# Antibody contacts on a bacterial HMA domain-containing protein

The surface this antibody covers is a stretch of β-sheet and its neighboring loops, where exposed hydrophobic side chains lie among charged and polar ones. It belongs to the target, a bacterial HMA domain-containing protein, shown here as a sequence that may represent a single domain.

Target: MKKMLYSIAYFVSVLVVMSCGKEVKTEKAIVKIPTSICGECANTIKTAVMKLDGIKNVDVNTDTKLAMIEFIPASVKVSEIEDAIVMSGYGANDKAANKEAFEKLPDCCRKEEK

The binder is an antibody Fv, made of the variable domains of a heavy chain (HC) and a light chain (LC).

Starting design: VH: QVQLVQSGAEVKKPGASVKVSCKASGYTFTDSRIHWVRQAPGQGLEYMGWISPRSGNTNYAQKFQGRVTMTRDTSISTVYMEVRRLRSDDTAVYYCATLSAETDVWGQGTLVTVSS VL: DIVMTQSPSSLSASVGDRVTITCRASQNVNDWLHWYQHEPGKAPKLLIYAASFLQGGVTSRFSGSGSGTDFTLTISTLQPEDFATYYCLQTKSSPYTFGGGTKVDIK

Backbone model:
């Protein structure tokens, strides 16, 4: 009797802990941004990506030309993140920058495609 | 293919200067900073600083401020790193590198020996 | 400057061993921590970038984990070509800084 009651209380405690410990799943993705060369580039990219629902963090490293994006995969896909970057005027992985957006970038951020 | 080719080994006396070149090919020279890293005999890798080929802007690790100058010549896709007032503890292999996941390219290294 | 402390400074291991190397940053570097392999007489080679991403052309025996200040490089099954010195590098803040290195020697 006491062992069964303790076992039931244990299961309830485990379930409560599991429910309280149930956090929104996040993932990290690396997006290559080969044309990102300055701090203004980094801010523009971060601003564009942060407008999407489900983005937790955006960290752009202009030395390695990578962005680390922490996101909720149930809310947003990597392809949507890539599209936001493209529409801000930068290439993203295999996607080319939107030409109109690129032409509006500051001088330090504008590079001709190869 | 992407390449960084450095100038040859040098032997210098204390108090002299050395200027090592690093010529880039196979990518758009102005797209990436060039970083300099050295390794003294029996020691670990030591970061020295970077130069932006596009702007000519530089950033030096504090240990090298005032003794190191980095320059570039975009017409020949080359950066230079000069160390002045050489000491015996500046004996090292000096590398230029892109430090980029897209392009992980290092020069072959340049041995600079400082001895009296 | 951000100080990168690697541990251990050296280790002896046999072919087939699992090897774990740690790197601790004196302040938060987010995920901008990279792992390099350096054999004497060769240029350093990037293995892992941004804490956990495997560089193209690098064997999947290498893996990285961690974020913030504590990072780990793991070699799942050590091979003869893996006897080298391993360095972490932070690129969060200038000046960039290497760890002191971990020499992996044959036992």
């Amino acid at each position: 009797m006491k062992k069964m009651l303790y076992s039931i209380a244990y299961f309830v405690s485990v379930l409560v802990v599991m429910s309280c410990g149930k956090e929104v799943k996040t993932e990290k993705a690396i997006v290559k941004i080969p044309t990102s060369i300055c701090g203004e580039c980094a801010n523009t990219i971060k601003t564009a990506v942060m407008k999407l629902d489900g983005i937790k963090n955006v960290d752009v490293n202009t030395d390695t030309k990578l962005a680390m994006i922490e996101f909720i995969p149930a809310s947003v896909k990597v392809s949507e993140i890539e599209d936001a970057i493209v529409m801000s005027g930068y290439g993203a992985n295999d996607k080319a920058a939107n030409k109109e957006a690129f032409e509006k970038l500051p001088d330090c951020c504008r590079k001709e495609e190869k | 293919q992407v390449q960084l080719v450095q100038s040859g080994a040098e032997v210098k006396k204390p108090g002299a200067s050395v200027k090592v070149s690093c010529k880039a090919s196979g990518y758009t020279f102005t797209d990436s900073r060039i970083h300099w890293v050295r390794q003294a005999p029996g020691q670990g890798l030591e970061y020295m600083g970077w130069i932006s080929p596009r702007s000519g802007n530089t950033n030096y690790a504090q240990k090298f401020q005032g003794r190191v100058t980095m320059t570039r010549d975009t017409s020949i896709s080359t950066v230079y790193m000069e160390v002045r007032r050489l000491r015996s503890d500046d004996t090292a292999v000096y590398y230029c590198a892109t430090l980029s996941a897209e392009t992980d390219v290092w020069g072959q290294g340049t041995l600079v020996t400082v001895s009296s | 400057d951000i100080v990168m402390t690697q541990s251990p400074s050296s280790l002896s291991a046999s072919v087939g061993d699992r090897v774990t190397i740690t790197c601790r940053a004196s302040q938060n570097v987010n995920d901008w921590l990279h792992w390099y392999q350096h054999e004497p007489g060769k240029a350093p080679k990037l293995l892992i970038y941004a804490a956990s991403f495997l560089q193209g052309g690098v064997t999947s025996r290498f893996s990285g984990s961690g974020s913030g200040t504590d990072f780990t490089l793991t070699i799942s099954t050590l091979q003869p070509e893996d006897f080298a010195t391993y360095y972490c590098l932070q690129t969060k803040s200038s000046p960039y800084t290497f760890g002191g290195g971990t020499k992996v020697d044959i036992k």

The structures and binding outcomes described here are predictions, with no experimental measurements behind them. Binder residues are marked HC or LC, and numbering runs sequentially along each chain, without an antibody numbering scheme. Each round mutates the baseline, meaning the best design so far, which is initially the starting design.

## HC loops at the rim

Q: Round 1 makes HC p.Tyr27Met/p.Leu99Ser. HC Tyr27 in CDR-H1 has no stable target contact, and HC Leu99 in CDR-H3 only grazes target Thr64. What happens?

A: The pair is predicted to be tolerated, with about the same binding, and is not carried forward. Neither new residue holds a contact, although the binder shifts and LC Ser94 gains a hydrogen bond to target Asp63. The original side chains probably contribute little to the interface.

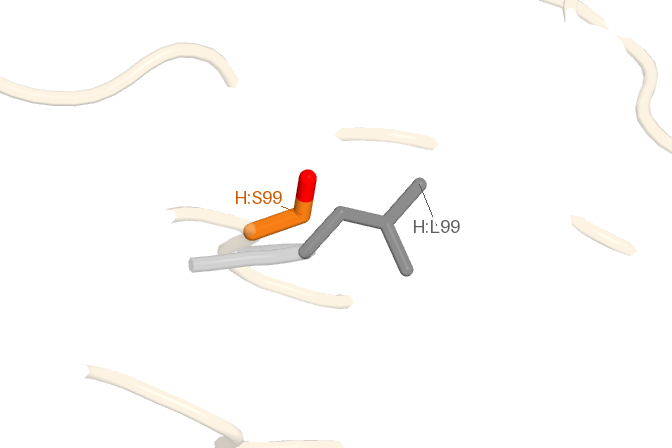
HC p.Leu99Ser is shown with the old binder overlaid on the new pose, the old side chain gray and the new one orange; target residues, blue in close-ups, are too distant to appear here. Here and below, any dashes link polar atoms that lie close in one sampled model; the description keeps to bonds found in a majority of the models.

## The LC loops and the target's sheet

Q: Round 2 makes LC p.Trp32Phe/p.Phe53Leu. LC Trp32 in CDR-L1 hydrogen-bonds to target Asp59 and rests against Asp59, Asn61, Leu66 and Met68. LC Phe53 in CDR-L2 covers target Ile30 and Met68. How does the pair fare?

A: It is predicted to weaken binding, and the baseline stays. LC Phe32 retains packing only with target Asp59 and Asn61, and LC Leu53 only with Ile30. New contacts elsewhere, including a salt bridge from LC Lys92 to target Asp59, apparently cannot repay the lost hydrogen bond and hydrophobic cover.

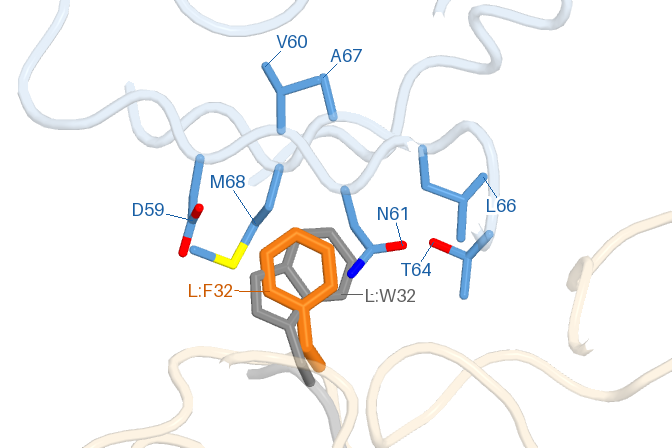
LC p.Trp32Phe is shown with target Asp59, Asn61, Leu66 and Met68.

Q: Round 3 makes LC p.Trp32Phe alone, changing the ring that spans target Asp59, Asn61, Leu66 and Met68. What is the result?

A: This design is also inferior by the score and is dropped. Phenylalanine touches the same residues but has no ring NH to donate to target Asp59, and LC Phe53 loses target Met68. Tryptophan's value probably comes from combining a broad ring with a hydrogen-bond donor.

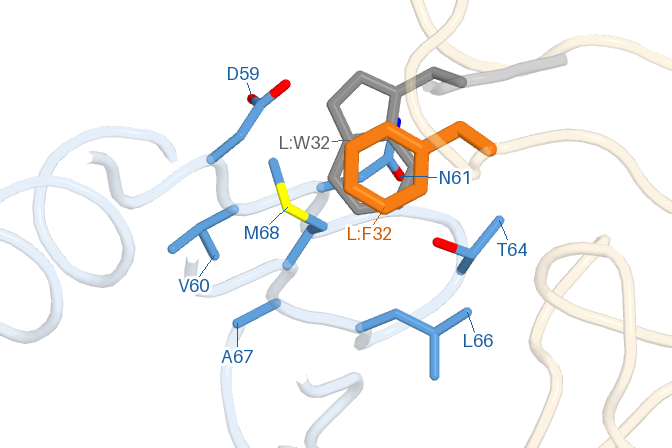
The single mutation LC p.Trp32Phe appears beside target Asp59, Asn61, Leu66 and Met68.

Q: Round 4 combines HC p.Thr28Glu/LC p.Trp32Glu. HC Thr28 in CDR-H1 makes no lasting contact, while LC Trp32 lies across the sheet and bonds to target Asp59. What do glutamates do here?

A: The combination is computed to be unfavorable and is not kept. HC Glu28 stays free of the target. In a shifted pose, LC Glu32 hydrogen-bonds to target Asn61 and touches Met68, but brings its negative charge near Asp59. Repulsion and lost ring packing are plausible causes, though neither mutation is tested alone.

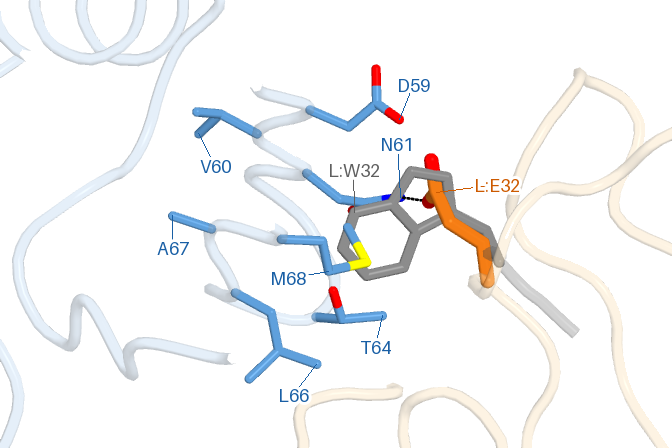
LC p.Trp32Glu is drawn with target Asp59, Asn61, Leu66 and Met68.

Q: Round 5 makes HC p.Asn57Gly/LC p.Asp31Glu. HC Asn57 in CDR-H2 has no persistent contact. LC Asp31 in CDR-L1 forms a salt bridge with target Lys28 and lies against Lys28 and Met68. How does binding respond?

A: The design is predicted to bind much worse, so the baseline stands. No reliable arrangement of the complex emerges, leaving no contacts by which to apportion the loss.

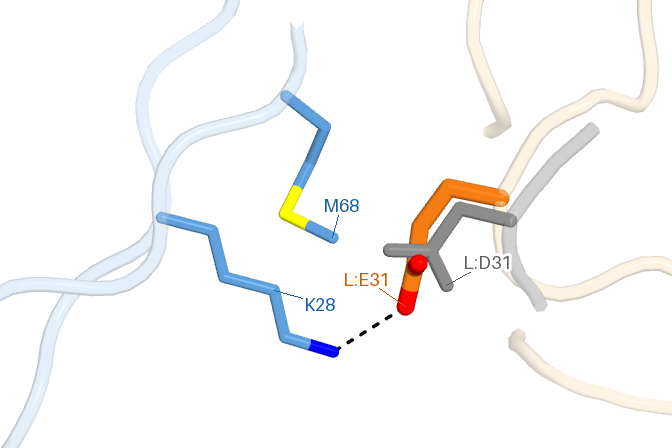
LC p.Asp31Glu is shown near target Lys28 and Met68.

Q: Round 6 makes LC p.Phe53Val, replacing the ring over target Ile30 and Met68. How does valine compare?

A: Valine is predicted to weaken binding and is discarded. It keeps target Ile30 but loses Met68, suggesting that a short, branched side chain covers too little of this hydrophobic patch. The decline comes even though HC Ala101 gains a backbone hydrogen bond with target Thr64 and contact with Leu66.

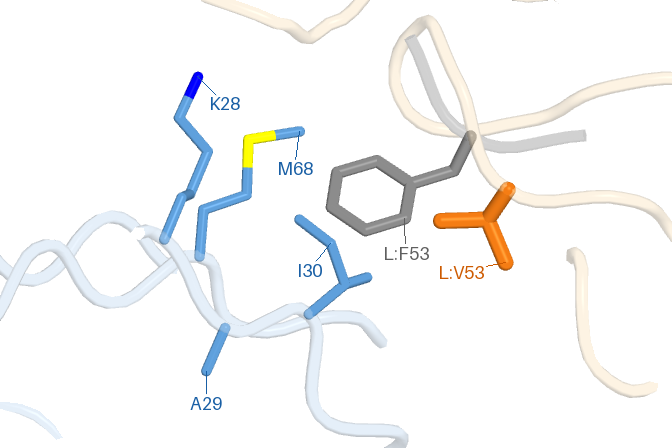
LC p.Phe53Val appears with target Lys28, Ala29, Ile30 and Met68.

Q: Round 7 makes HC p.Arg33Phe/LC p.Phe53Pro. HC Arg33 in CDR-H1 lies against target Asp63 in a salt bridge, and LC Phe53 covers target Ile30 and Met68. What follows?

A: The pair is predicted to be severely damaging and is rejected. The binder cannot be placed with confidence. Phenylalanine cannot form the salt bridge, and proline removes an aromatic ring while constraining the backbone, so either could be responsible.

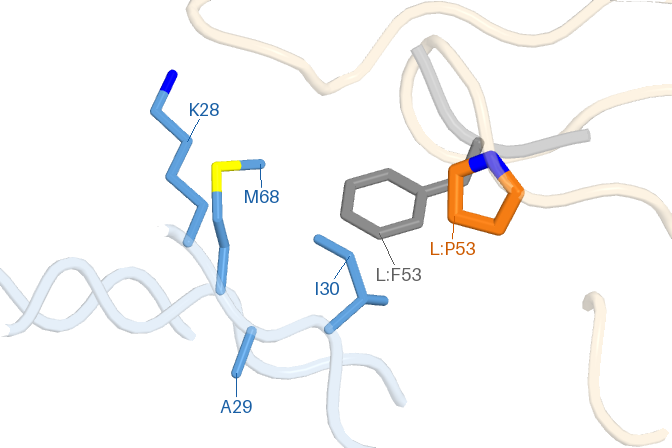
LC p.Phe53Pro is drawn beside target Lys28, Ala29, Ile30 and Met68.

Q: Round 8 makes LC p.Asp31Glu by itself, at the aspartate that meets target Lys28 and Met68. What is the effect?

A: Predicted binding is far worse, and the baseline is unchanged. The complex again has no trustworthy pose, so this mutation could by itself account for round 5. Since the charge is preserved, the likely problem is the extra methylene group, which displaces the carboxylate.

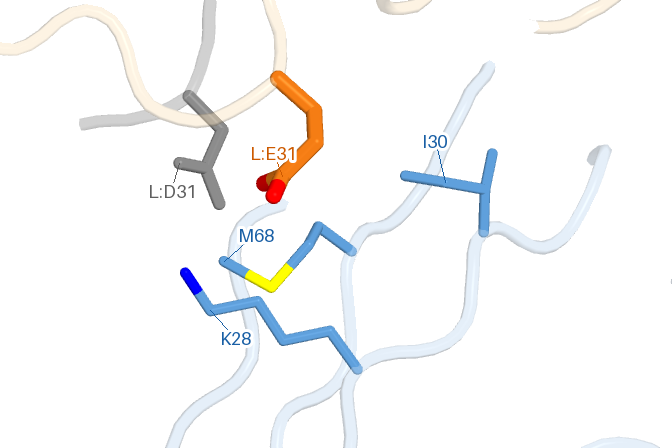
LC p.Asp31Glu is shown with target Lys28, Ile30 and Met68.

## The polar contacts of CDR-L1 and CDR-L3

Q: Round 9 makes LC p.Asn30Gln/p.Thr91Ser. LC Asn30 in CDR-L1 hydrogen-bonds to target Asp59, and LC Thr91 in CDR-L3 bonds to target Asn61 through both backbone and side chain. How does the design compare?

A: It is far inferior by the score and is set aside. Its placement is too uncertain to yield contacts. Both mutations preserve the polar group, so altered reach or shape is a plausible cause, at either position or both.

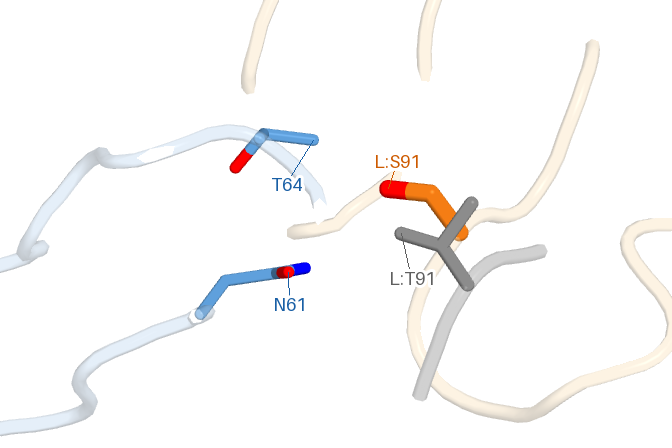
LC p.Thr91Ser appears next to target Asn61 and Thr64.

Q: Round 10 makes LC p.Ser94Gln in CDR-L3, where the baseline's serine has no stable target contact. What happens?

A: The mutation is predicted to strengthen binding and enters the baseline. LC Gln94 hydrogen-bonds to target Asp63 and rests against it, probably because the longer side chain spans the gap more readily. The pose also shifts, giving HC Glu102 a salt bridge with target Lys32 and bringing LC Trp32 onto target Ile30.

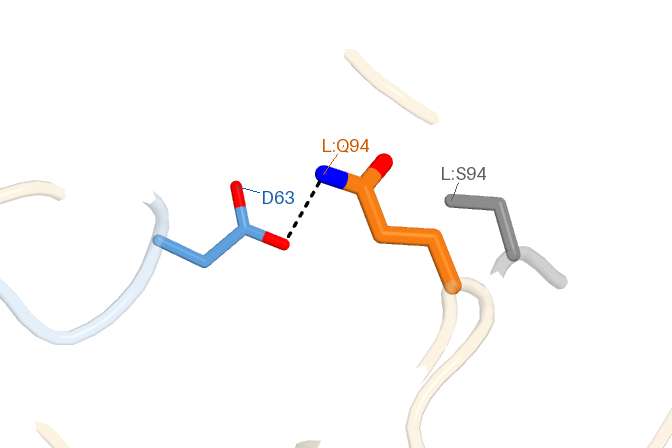
LC p.Ser94Gln is shown with target Asp63.

Q: Round 11 makes LC p.Asp31Gln. In the new baseline, this aspartate pairs with target Lys28 and touches Met68. How does an amide fare?

A: It is computed to be strongly unfavorable and is not retained. LC Gln31 keeps target Met68 and hydrogen-bonds to Asp59, but the salt bridge to Lys28 is gone. The binder moves, also separating HC Glu102 from target Lys32. Lost charge may contribute, but added length is what glutamine shares with the glutamate of round 8.

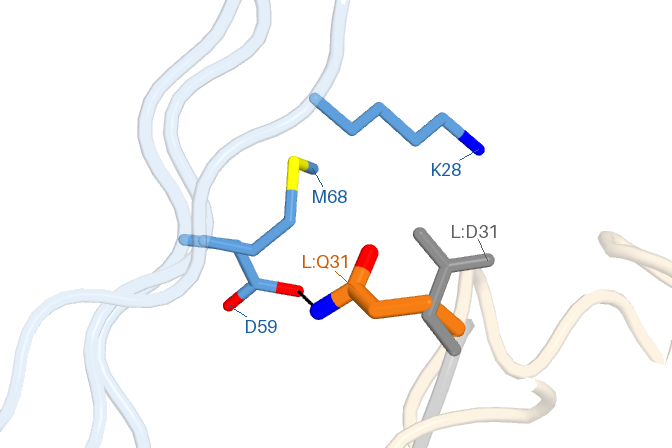
LC p.Asp31Gln is drawn with target Lys28, Asp59 and Met68.

Q: Round 12 makes LC p.Asn30Asp/p.Asp31Gln, changing the residues that bond to target Asp59 and Lys28, respectively. What do they do together?

A: The design is predicted to bind much worse, and the baseline holds. LC Asp30 sits near the like-charged target Asp59, LC Gln31 touches target Lys28 without a salt bridge, and the shifted pose loses the bridge to target Lys32. Round 11 shows that the glutamine suffices for a large loss, so the effect of LC Asp30 is unclear.

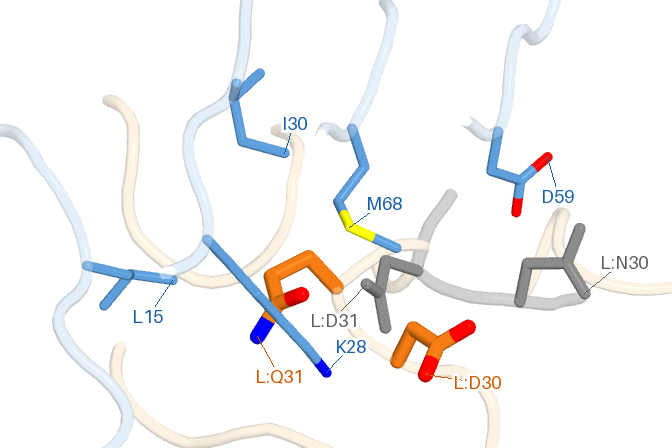
LC p.Asn30Asp/p.Asp31Gln appears with target Lys28, Ile30, Asp59 and Met68.

## The LC aromatic rings and the HC arginines

Q: Round 13 makes LC p.Trp32Phe/p.Gln94Lys. LC Trp32 now touches target Ile30 and Ala67 as well as its original partners, and LC Gln94 hydrogen-bonds to target Asp63. What is the outcome?

A: A large weakening of binding is predicted, and both mutations are dropped. The pose shifts, and LC Phe32 loses target Ile30, Ala67 and the hydrogen bond to Asp59. LC Lys94 only brushes target Asp63 despite their opposite charges. Losing hydrogen bonds at both sites probably matters.

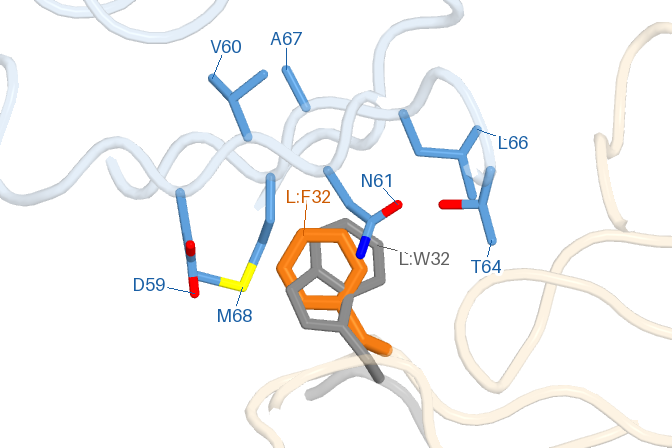
LC p.Trp32Phe is shown among target Asp59, Asn61, Leu66, Ala67 and Met68.

Q: Round 14 makes HC p.Arg54Asn/LC p.Phe53Tyr. In this baseline, HC Arg54 in CDR-H2 touches target Glu112 and Glu113, forming a salt bridge with the former. LC Phe53 covers target Lys28, Ala29, Ile30 and Met68. How does the pair fare?

A: It is far inferior by the score and is not adopted. No dependable pose is available to explain why. Removing a salt bridge or pushing a hydroxyl into a largely hydrophobic patch could each be costly.

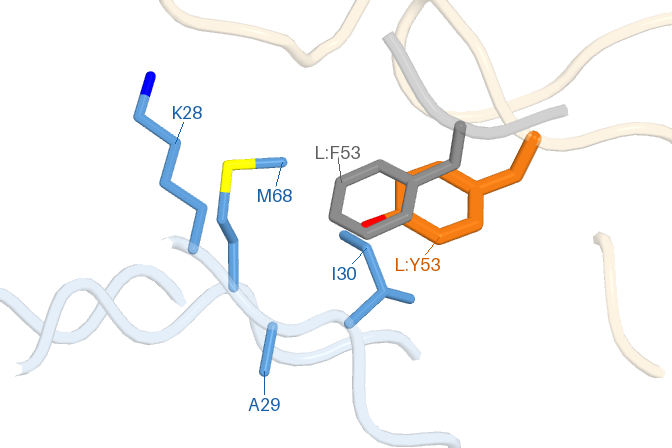
LC p.Phe53Tyr is drawn near target Lys28, Ala29, Ile30 and Met68.

Q: Round 15 makes HC p.Arg33Ile/LC p.Trp32Ala. The arginine pairs with target Asp63, and the tryptophan covers the sheet while bonding to target Asp59. What results?

A: These mutations are predicted to be highly damaging, so the baseline remains. The binder has no convincing placement, plausibly because a salt bridge and a broad packing surface disappear together.

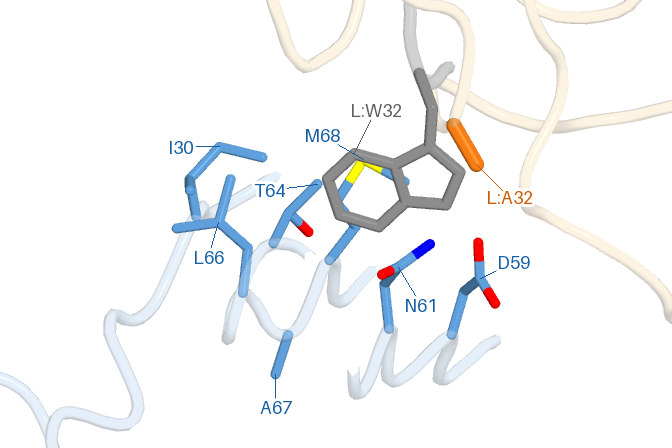
LC p.Trp32Ala appears with target Ile30, Asp59, Asn61, Leu66 and Met68.

## CDR-H3 and the neighboring LC surface

Q: Round 16 makes HC p.Ala101Val/LC p.Asn30Asp. HC Ala101 in CDR-H3 has no lasting contact, and LC Asn30 hydrogen-bonds to target Asp59. How does binding respond?

A: The pair is predicted to be advantageous, and both mutations join the baseline. In a shifted pose, HC Val101 rests on target Leu66 and makes a backbone-to-backbone hydrogen bond with Thr64. HC His35 bonds to target Asp63, while LC Trp32 gives up target Ile30 and Ala67. LC Asp30 trades its hydrogen bond for a like charge near target Asp59. The HC contacts may outweigh that repulsion, but neither mutation is isolated.

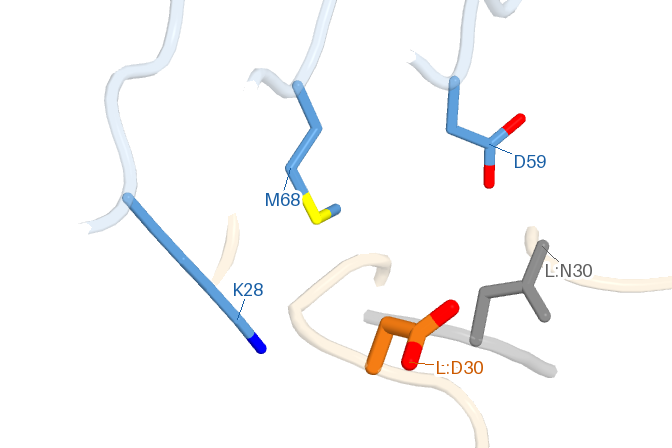
LC p.Asn30Asp is shown with target Lys28, Asp59 and Met68.

Q: Round 17 makes LC p.Asp30Asn/p.Phe53Arg. LC Asp30 lies near target Asp59, and LC Phe53 now touches target Ile30. What is the effect?

A: The result is computed to be very unfavorable, and neither mutation is kept. LC Asn30 regains its hydrogen bond to target Asp59, but LC Lys92 loses its salt bridge to that residue. LC Arg53 still touches target Ile30. A charge on this hydrophobic patch is a plausible cause, although the reversion may also contribute.

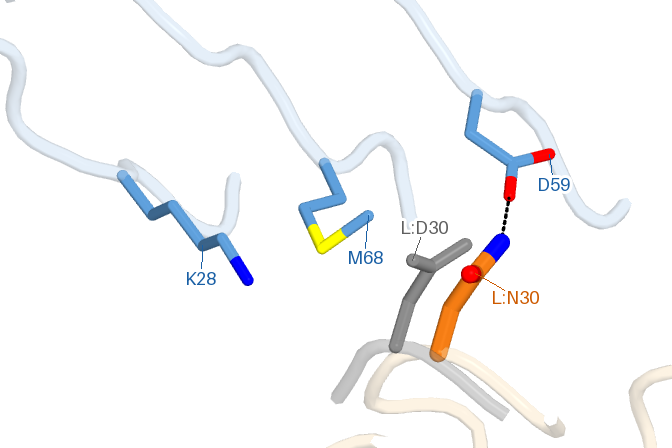
LC p.Asp30Asn appears beside target Lys28, Asp59 and Met68.

Q: Round 18 makes HC p.Ser100Ala/p.Asp104Asn in CDR-H3. HC Ser100 lies against target Thr64, and HC Asp104 has no persistent target contact. What happens?

A: The design is predicted to bind better and becomes the baseline. HC Ala100 makes a backbone-to-backbone hydrogen bond with target Asp63 and touches Lys65, while HC Asn104 makes no stable contact. Alanine may help the loop settle against the target, but an indirect effect of removing the charge at HC position 104 is also possible.

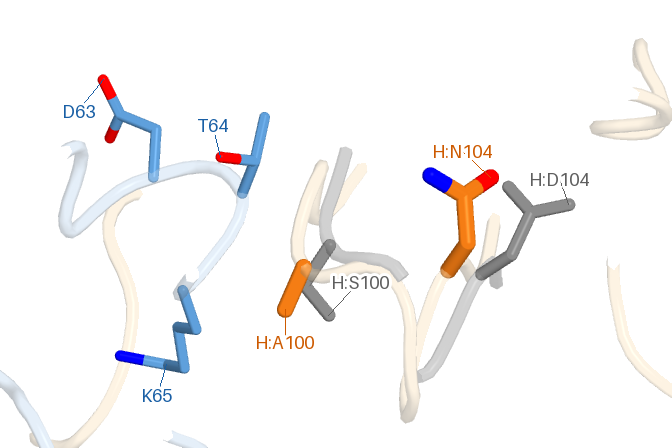
HC p.Ser100Ala/p.Asp104Asn is drawn with target Asp63, Thr64 and Lys65.

## The whole interface

The best design is that of round 18, carrying HC p.Ser100Ala/p.Ala101Val/p.Asp104Asn and LC p.Asn30Asp/p.Ser94Gln. It is predicted to bind far better than the starting design, and its interface is modelled with confidence.

Final design: VH: QVQLVQSGAEVKKPGASVKVSCKASGYTFTDSRIHWVRQAPGQGLEYMGWISPRSGNTNYAQKFQGRVTMTRDTSISTVYMEVRRLRSDDTAVYYCATLAVETNVWGQGTLVTVSS VL: DIVMTQSPSSLSASVGDRVTITCRASQNVDDWLHWYQHEPGKAPKLLIYAASFLQGGVTSRFSGSGSGTDFTLTISTLQPEDFATYYCLQTKSQPYTFGGGTKVDIK

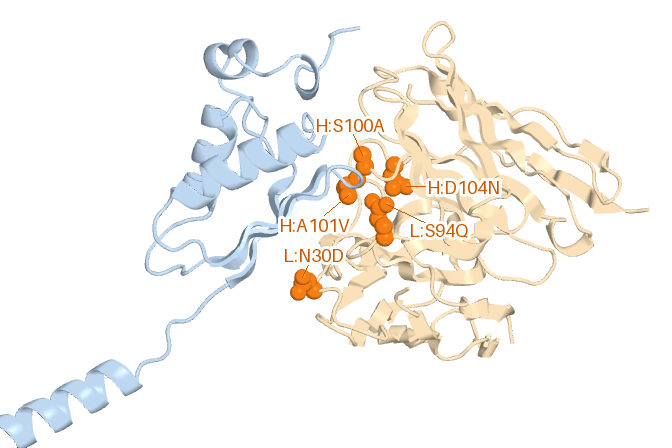
The final complex shows the target in pale blue and the binder in pale orange, with side chains that differ from the start as orange spheres.

Over the target's sheet, the predictions favor broad aromatic side chains. LC Trp32 covers target Asn61, Leu66 and Met68 while donating a hydrogen bond to Asp59, and LC Phe53 covers target Ile30. Beside them, the short LC Asp31 is preferred to glutamate or glutamine, even though its salt bridge to target Lys28 is absent from the final model. LC Thr91 bonds to target Asn61, and LC Lys92 pairs with target Asp59.

Around target Asp63, the predictions favor hydrogen-bond donors and a well-placed positive charge, supplied by HC Arg33, HC His35 and LC Tyr96. LC Gln94 is favorable as a single mutation, although its contact does not persist in the final model. In CDR-H3, the favored design has small nonpolar residues at HC positions 100 and 101, whose backbones bond to target Asp63 and Thr64, followed by HC Glu102 paired with target Lys32.

The predictions argue against shrinking LC Trp32 or LC Phe53 and against lengthening LC Asp31. They also discourage replacing HC Arg33, HC Arg54 or LC Thr91, or putting proline or a polar group at LC position 53, though that evidence comes only from paired mutations. Likewise, LC Asp30 is carried forward only as part of a pair, so it offers no general case for placing an acid beside target Asp59.